# Substitutions in a minibinder against an Actinomycetes transcriptional regulator

The target is a transcriptional regulator from Actinomycetes.

Target sequence: MNTYTARATREENWWTITVDEVPGLFTQAKRLDQIPSMVRDALTLFPEVETNPDQAQINVIPDPTYADKAAMVIKLQHASQAAQEKATAAAHATAKDFYHSGLTYRDIGKLLEVSFQHAQKLASTS

Starting binder sequence: MSREEEADLKRGELLRKMNLVGKKIAANPDEKNEEIKAEVRQILADMEEIVKEYGKEIAALESFMKILKKYLQ

All structures and outcomes here are computed predictions, with no experimental confirmation.

## Helix 1 and the loop before helix 3

Design 1. Does R11H+N19E leave predicted binding better or worse than that of the starting sequence?

Result: Far worse. Binder R11 originally rests on target W14 and hydrogen-bonds to Q28, while binder N19 bonds to the backbone of target F26 and touches F26, L45 and F46. The variant cannot be placed reliably. A charge among those nonpolar groups may be costly, but either substitution could be responsible.

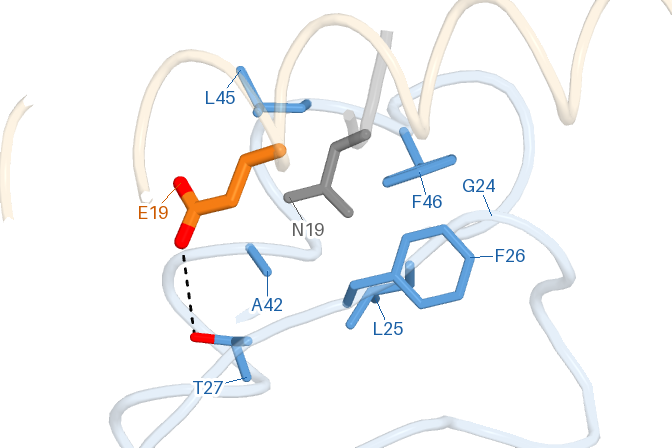
N19E near target F26, L45 and F46, with the old side chain gray, the new one orange and target residues blue. Throughout, dashed lines are the polar contacts of just the one model drawn; only those that persist from model to model count as bonds in the text.

Design 2. Is A60P expected to let the binder engage the target more strongly?

Result: Yes, more strongly. In the binder's loop, proline keeps alanine's contact with target W14 and backbone hydrogen bond to Q28, and also reaches E11. Its ring may add surface while steadying the loop. This design becomes the parent sequence.

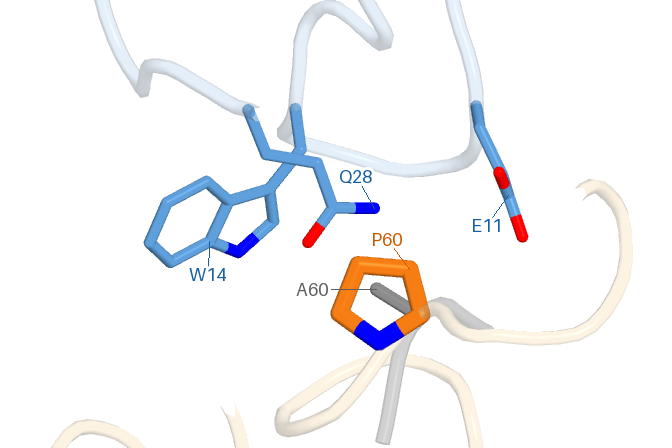
A60P beside target E11, W14 and Q28.

Design 3. Is the N19S variant a gain or a loss for modelled binding?

Result: Seemingly a loss. Serine still bonds to the target backbone at F26 and adds a bond at G24, but of asparagine's packing against L25, F26, L45 and F46, only F46 remains. The shorter side chain probably fills this site less well.

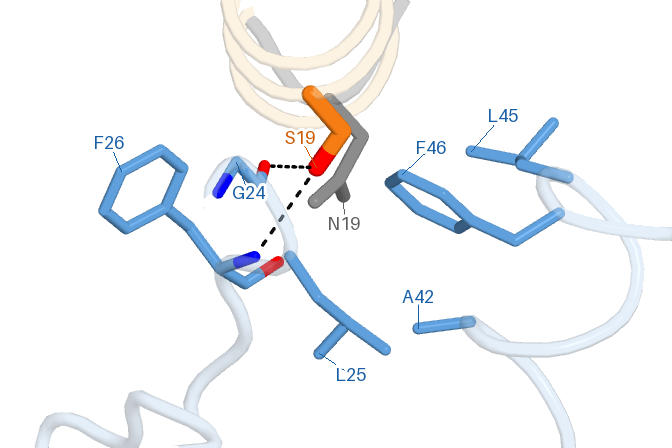
N19S among target G24, F26, L45 and F46.

## Helix 3

Design 4. Does E62D make predicted binding better or worse than in the parent sequence?

Result: Neither; it looks about equal. At the start of helix 3, both acids make a backbone hydrogen bond with target E11 and sit near its negative charge. Shortening the side chain presumably leaves any repulsion in place. The parent sequence keeps E62.

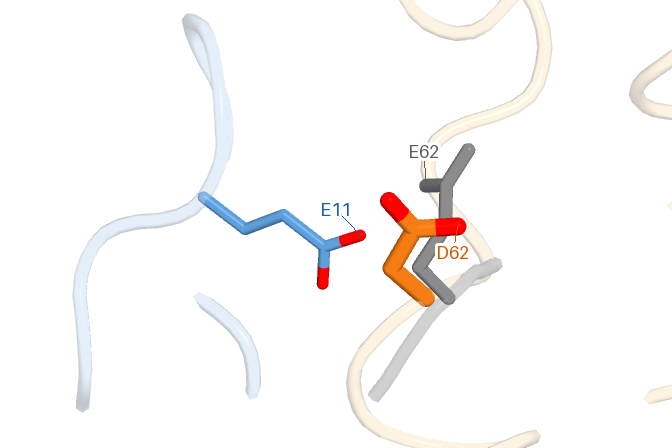
E62D next to target E11.

Design 5. Will F64H+I67R give stronger predicted engagement of the target?

Result: Yes, stronger. Binder I67 touches only target F26; arginine keeps that contact, reaches T18 and hydrogen-bonds to the backbone of P23 and L25. Its long stem and polar tip seem suited to an aromatic ring beside accessible backbone. Binder H64 retains phenylalanine's contact with target F26 but gives up T16 and Q28. Both substitutions are carried forward, their separate contributions unknown.

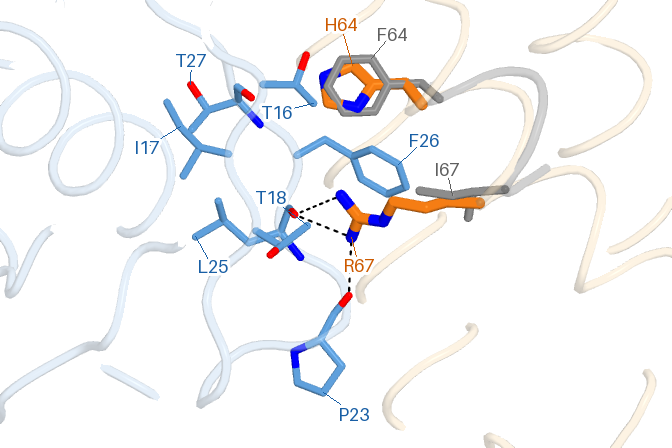
F64H+I67R with target T16, T18, P23, L25 and F26.

## The middle of helix 1, with loop and helix 3 positions

Design 6. Would you call N19S+A59R+E62L a gain or a loss for computed binding?

Result: Seemingly a large loss. Binder S19 again sheds packing on target F26 and L45. Binder R59 trades alanine's contact with target W14 for a salt bridge to E12, and binder L62 loses the backbone bond with target E11. The friendlier charges apparently cannot offset these losses.

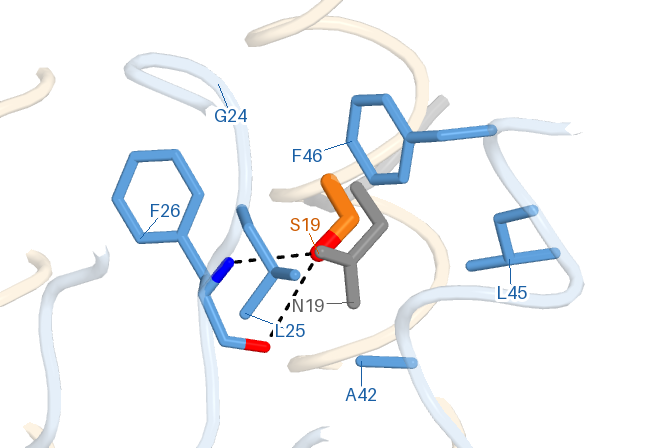
N19S near target F26, L45 and F46.

Design 7. Is binding predicted to be better or worse with E4Q+K23M+L68Y?

Result: Far worse. In the parent sequence, binder E4 grazes target K30, binder L68 leans on target F26, and binder K23 bonds to the backbone of target L45 and pairs with E48. Methionine cannot make those polar links, and tyrosine adds bulk, but without a dependable model of the complex the cause stays open.

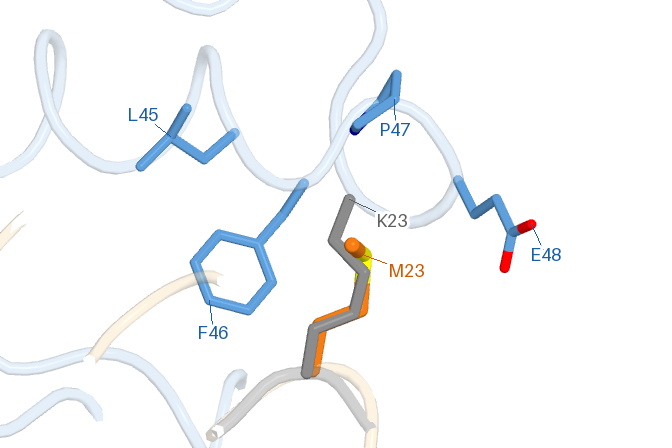
K23M beside target L45, F46 and E48.

Design 8. Is N19S alone expected to strengthen the hold of the current parent sequence?

Result: No, the predicted hold is weaker. Serine preserves the bond to the backbone of target F26 but stops packing against F26 and L45. Binder S63 also loses a hydrogen bond to target E11. Asparagine again seems to offer more than its hydrogen bond.

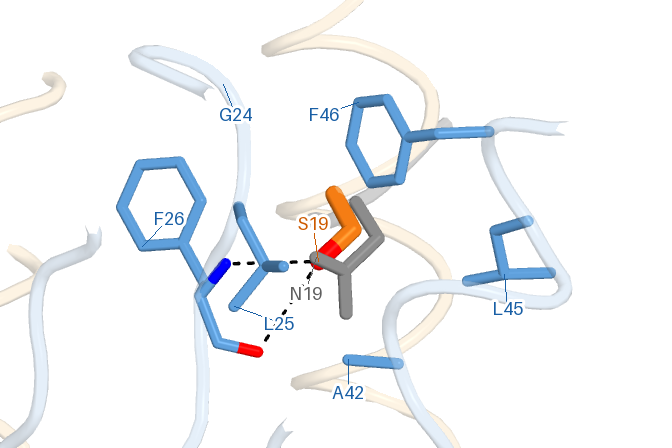
N19S with target F26, A42, L45 and F46.

Design 9. Does N19D+L61W amount to a gain or a loss in predicted binding?

Result: Seemingly a loss. Aspartate reproduces asparagine's contacts, and binder W61, like leucine, only brushes target E11 and Q28. Binder A59 leaves target W14, but otherwise the contacts explain little. Placing a charge against target F26, L45 and F46 is one possible cost.

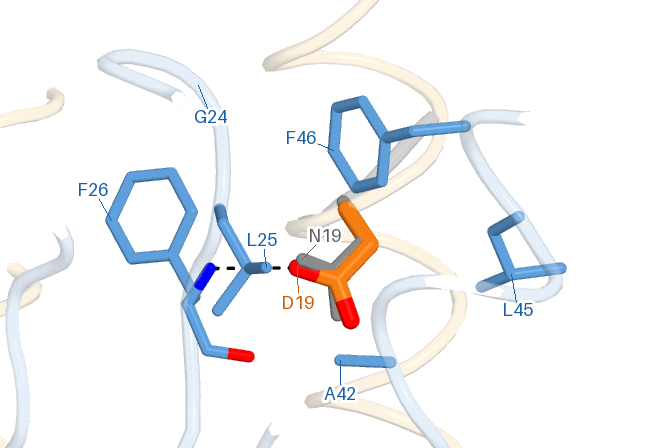
N19D among target F26, L45 and F46.

Design 10. Does N19S+L20I leave modelled binding better or worse?

Result: Worse. Neither leucine nor isoleucine at binder position 20 touches the target consistently, while S19 gives up packing on target F26 and L45. The outcome resembles that of N19S alone, so serine is the likelier cause.

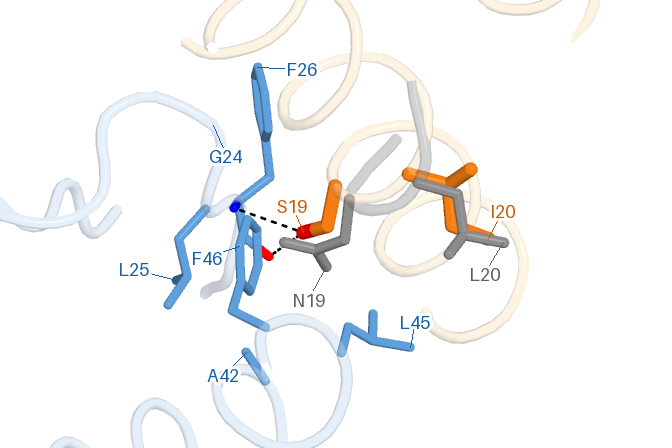
N19S+L20I with target F26, L45 and F46.

Design 11. Will the binder engage more strongly with K23H+H64N, according to the prediction?

Result: No, much less strongly. Binder H23 still touches target F46 and E48, but a hydrogen bond replaces the E48 salt bridge and the bond to the L45 backbone disappears. Binder N64 stays on target F26. Elsewhere, binder N19, S63 and R67 lose links to target F26, E11 and P23, respectively, suggesting a wider disturbance that neither substitution can be singled out for.

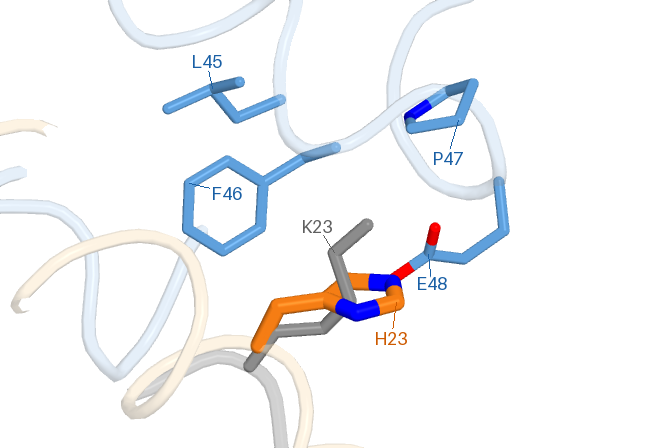
K23H near target L45, F46 and E48.

Design 12. Is N19S+E57D+I58Q a predicted gain or loss for binding?

Result: Seemingly a large loss. Loop positions that lacked lasting contacts now approach target W14, binder D57 through a backbone hydrogen bond and Q58 only faintly. However, S19 packs less than asparagine, A59 leaves target W14, and binder R67 loses its bonds to the target backbone at P23 and L25. These losses probably outweigh the additions.

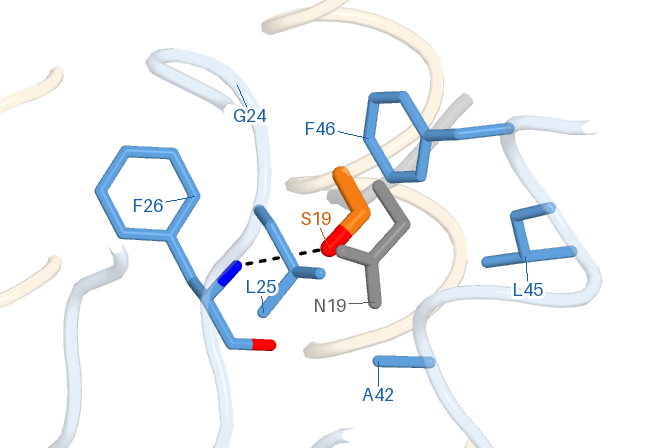
N19S beside target L25, F26, L45 and F46.

## The loop, the target's strands and the flanking helices

Design 13. Is computed binding better or worse with M47Y+E57D+L61S than in the parent sequence, still design 5?

Result: Better. Where leucine hardly meets the target, binder S61 hydrogen-bonds to target T16 and Q28, so a small hydroxyl appears to suit these polar strand residues. Binder D57, unlike the glutamate before it, bonds to target N13 and makes a backbone bond with W14. Position 47 in binder helix 2 has no lasting target contact before or after. All three substitutions enter the parent sequence, and none can be credited alone.

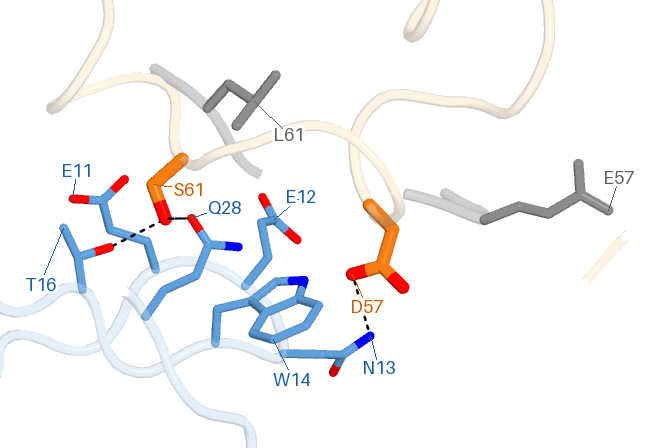
L61S+E57D with target N13, W14, T16 and Q28.

Design 14. Is K23A+D57E expected to make the binder engage more strongly?

Result: No, about as strongly. Alanine keeps contact with target F46 but loses lysine's links to L45 and E48. Binder E57 keeps the backbone bond with target W14 and lets go of N13. Those lost contacts therefore seem dispensable here. The parent sequence stays as it is.

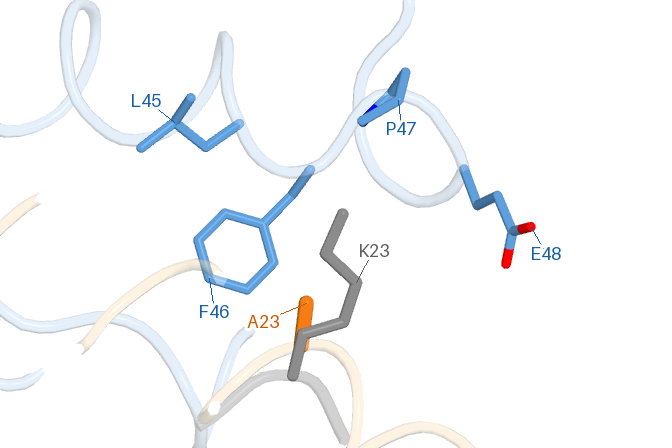
K23A next to target L45, F46 and E48.

Design 15. Is H64F a gain or a loss for modelled binding?

Result: Seemingly a loss. Binder H64 now touches target T16 and F26 and hydrogen-bonds to the T27 backbone, whereas phenylalanine keeps only F26. Binder S61 also loses its bonds to target T16 and Q28, gaining one to E11. Histidine's polar ring probably supports this network in the present parent sequence.

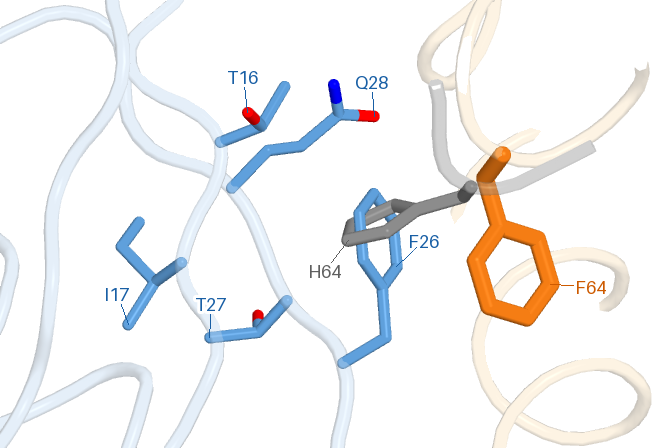
H64F among target T16, F26, T27 and Q28.

## Helix 1 and the surface around target F26

Design 16. Does G22Q+A26I+E62D leave predicted binding better or worse?

Result: Far worse. Binder G22 and A26 only skim the target; glutamine now presses on target G24 and isoleucine on P23. Binder position 62 stays marginal to target E11. Meanwhile, binder N19, K23 and D57 lose interactions with target F46, E48 and N13, respectively. The added bulk may push helix 1 out of position.

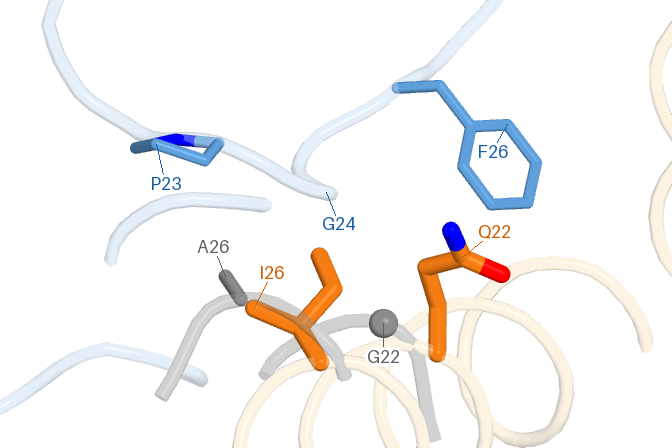
G22Q+A26I beside target P23, G24 and F26.

Design 17. Will N19S+K70A strengthen the computed engagement?

Result: No, it stays about the same, and the pair is not kept. Serine loses its usual packing on target F26 and L45, and binder position 70 makes no consistent contact either way. Binder L20 now reaches target L45, and binder L15 reaches target Q28, which may compensate. Whether this tolerance comes from K70A or from the newer parent sequence is unresolved.

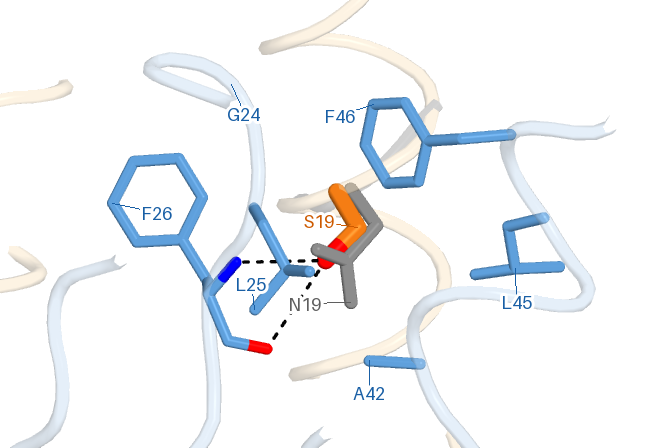
N19S with target G24, F26, L45 and F46.

Design 18. Would you expect N19K+L68Y to be a gain or a loss for binding?

Result: A large predicted loss. Binder N19 and L68 both touch target F26 in the parent sequence, and the variant finds no trustworthy placement. Lysine may be too long and charged for asparagine's site, or tyrosine may crowd the target ring; the two are not separated.

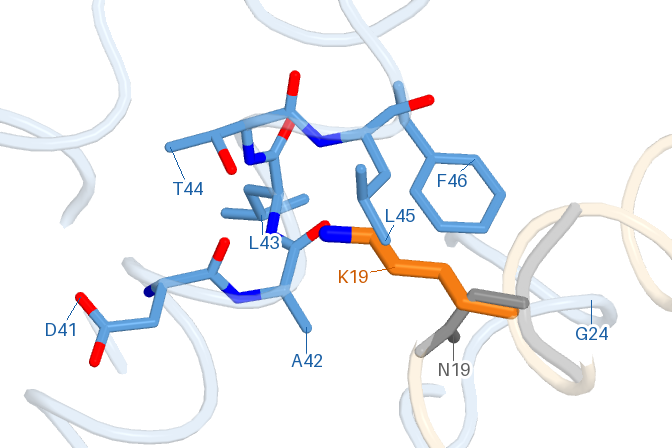
N19K, laid onto the parent sequence's pose, near target G24, A42, L45 and F46.

## The whole interface

The best design overall is design 13, which carries M47Y+E57D+A60P+L61S+F64H+I67R. Its predicted binding is far better than that of the starting sequence, and its interface is modelled with confidence.

Final binder sequence: MSREEEADLKRGELLRKMNLVGKKIAANPDEKNEEIKAEVRQILADYEEIVKEYGKDIAPSESHMKRLKKYLQ

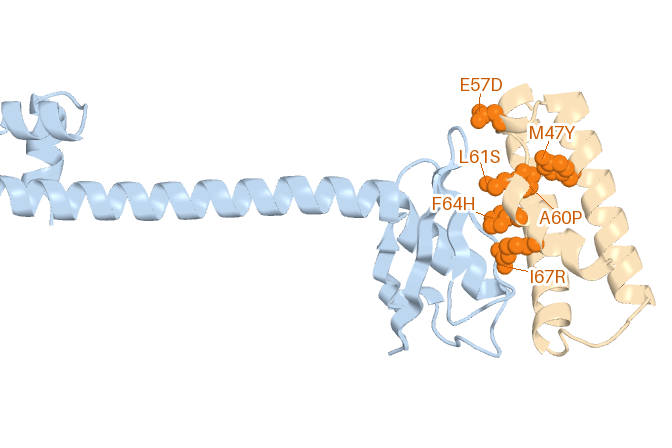
The final complex, with the target pale blue, the binder pale orange and side chains that differ from the start as orange spheres.

The predictions favor a binder that surrounds target F26, here with M18, N19, H64, R67 and L68, while hydrogen-bonding to the nearby target backbone. At binder position 19 they favor asparagine, a neutral amide that both bonds and packs. At 64, histidine is preferred to phenylalanine once S61 is present. Arginine at 67 reaches the backbone of target P23, although its benefit is seen only together with H64.

In the binder's loop, the predictions favor proline at 60. Small polar residues, S61 facing target T16 and Q28 and D57 facing target N13, belong to a favorable combination, though glutamate also appears acceptable at 57. Binder R11 and R16 cover target W14 and L45, and binder S63 bonds to target E11, but none is tested alone. The salt bridge from binder K23 seems optional.

The predictions disfavor the combinations that put a charge at binder position 19, bulk at 22 and 26, methionine or histidine at 23, or tyrosine at 68. Serine at 19 is at best tolerated. New contacts tend not to pay when they come at the expense of the packing and backbone bonds around target F26.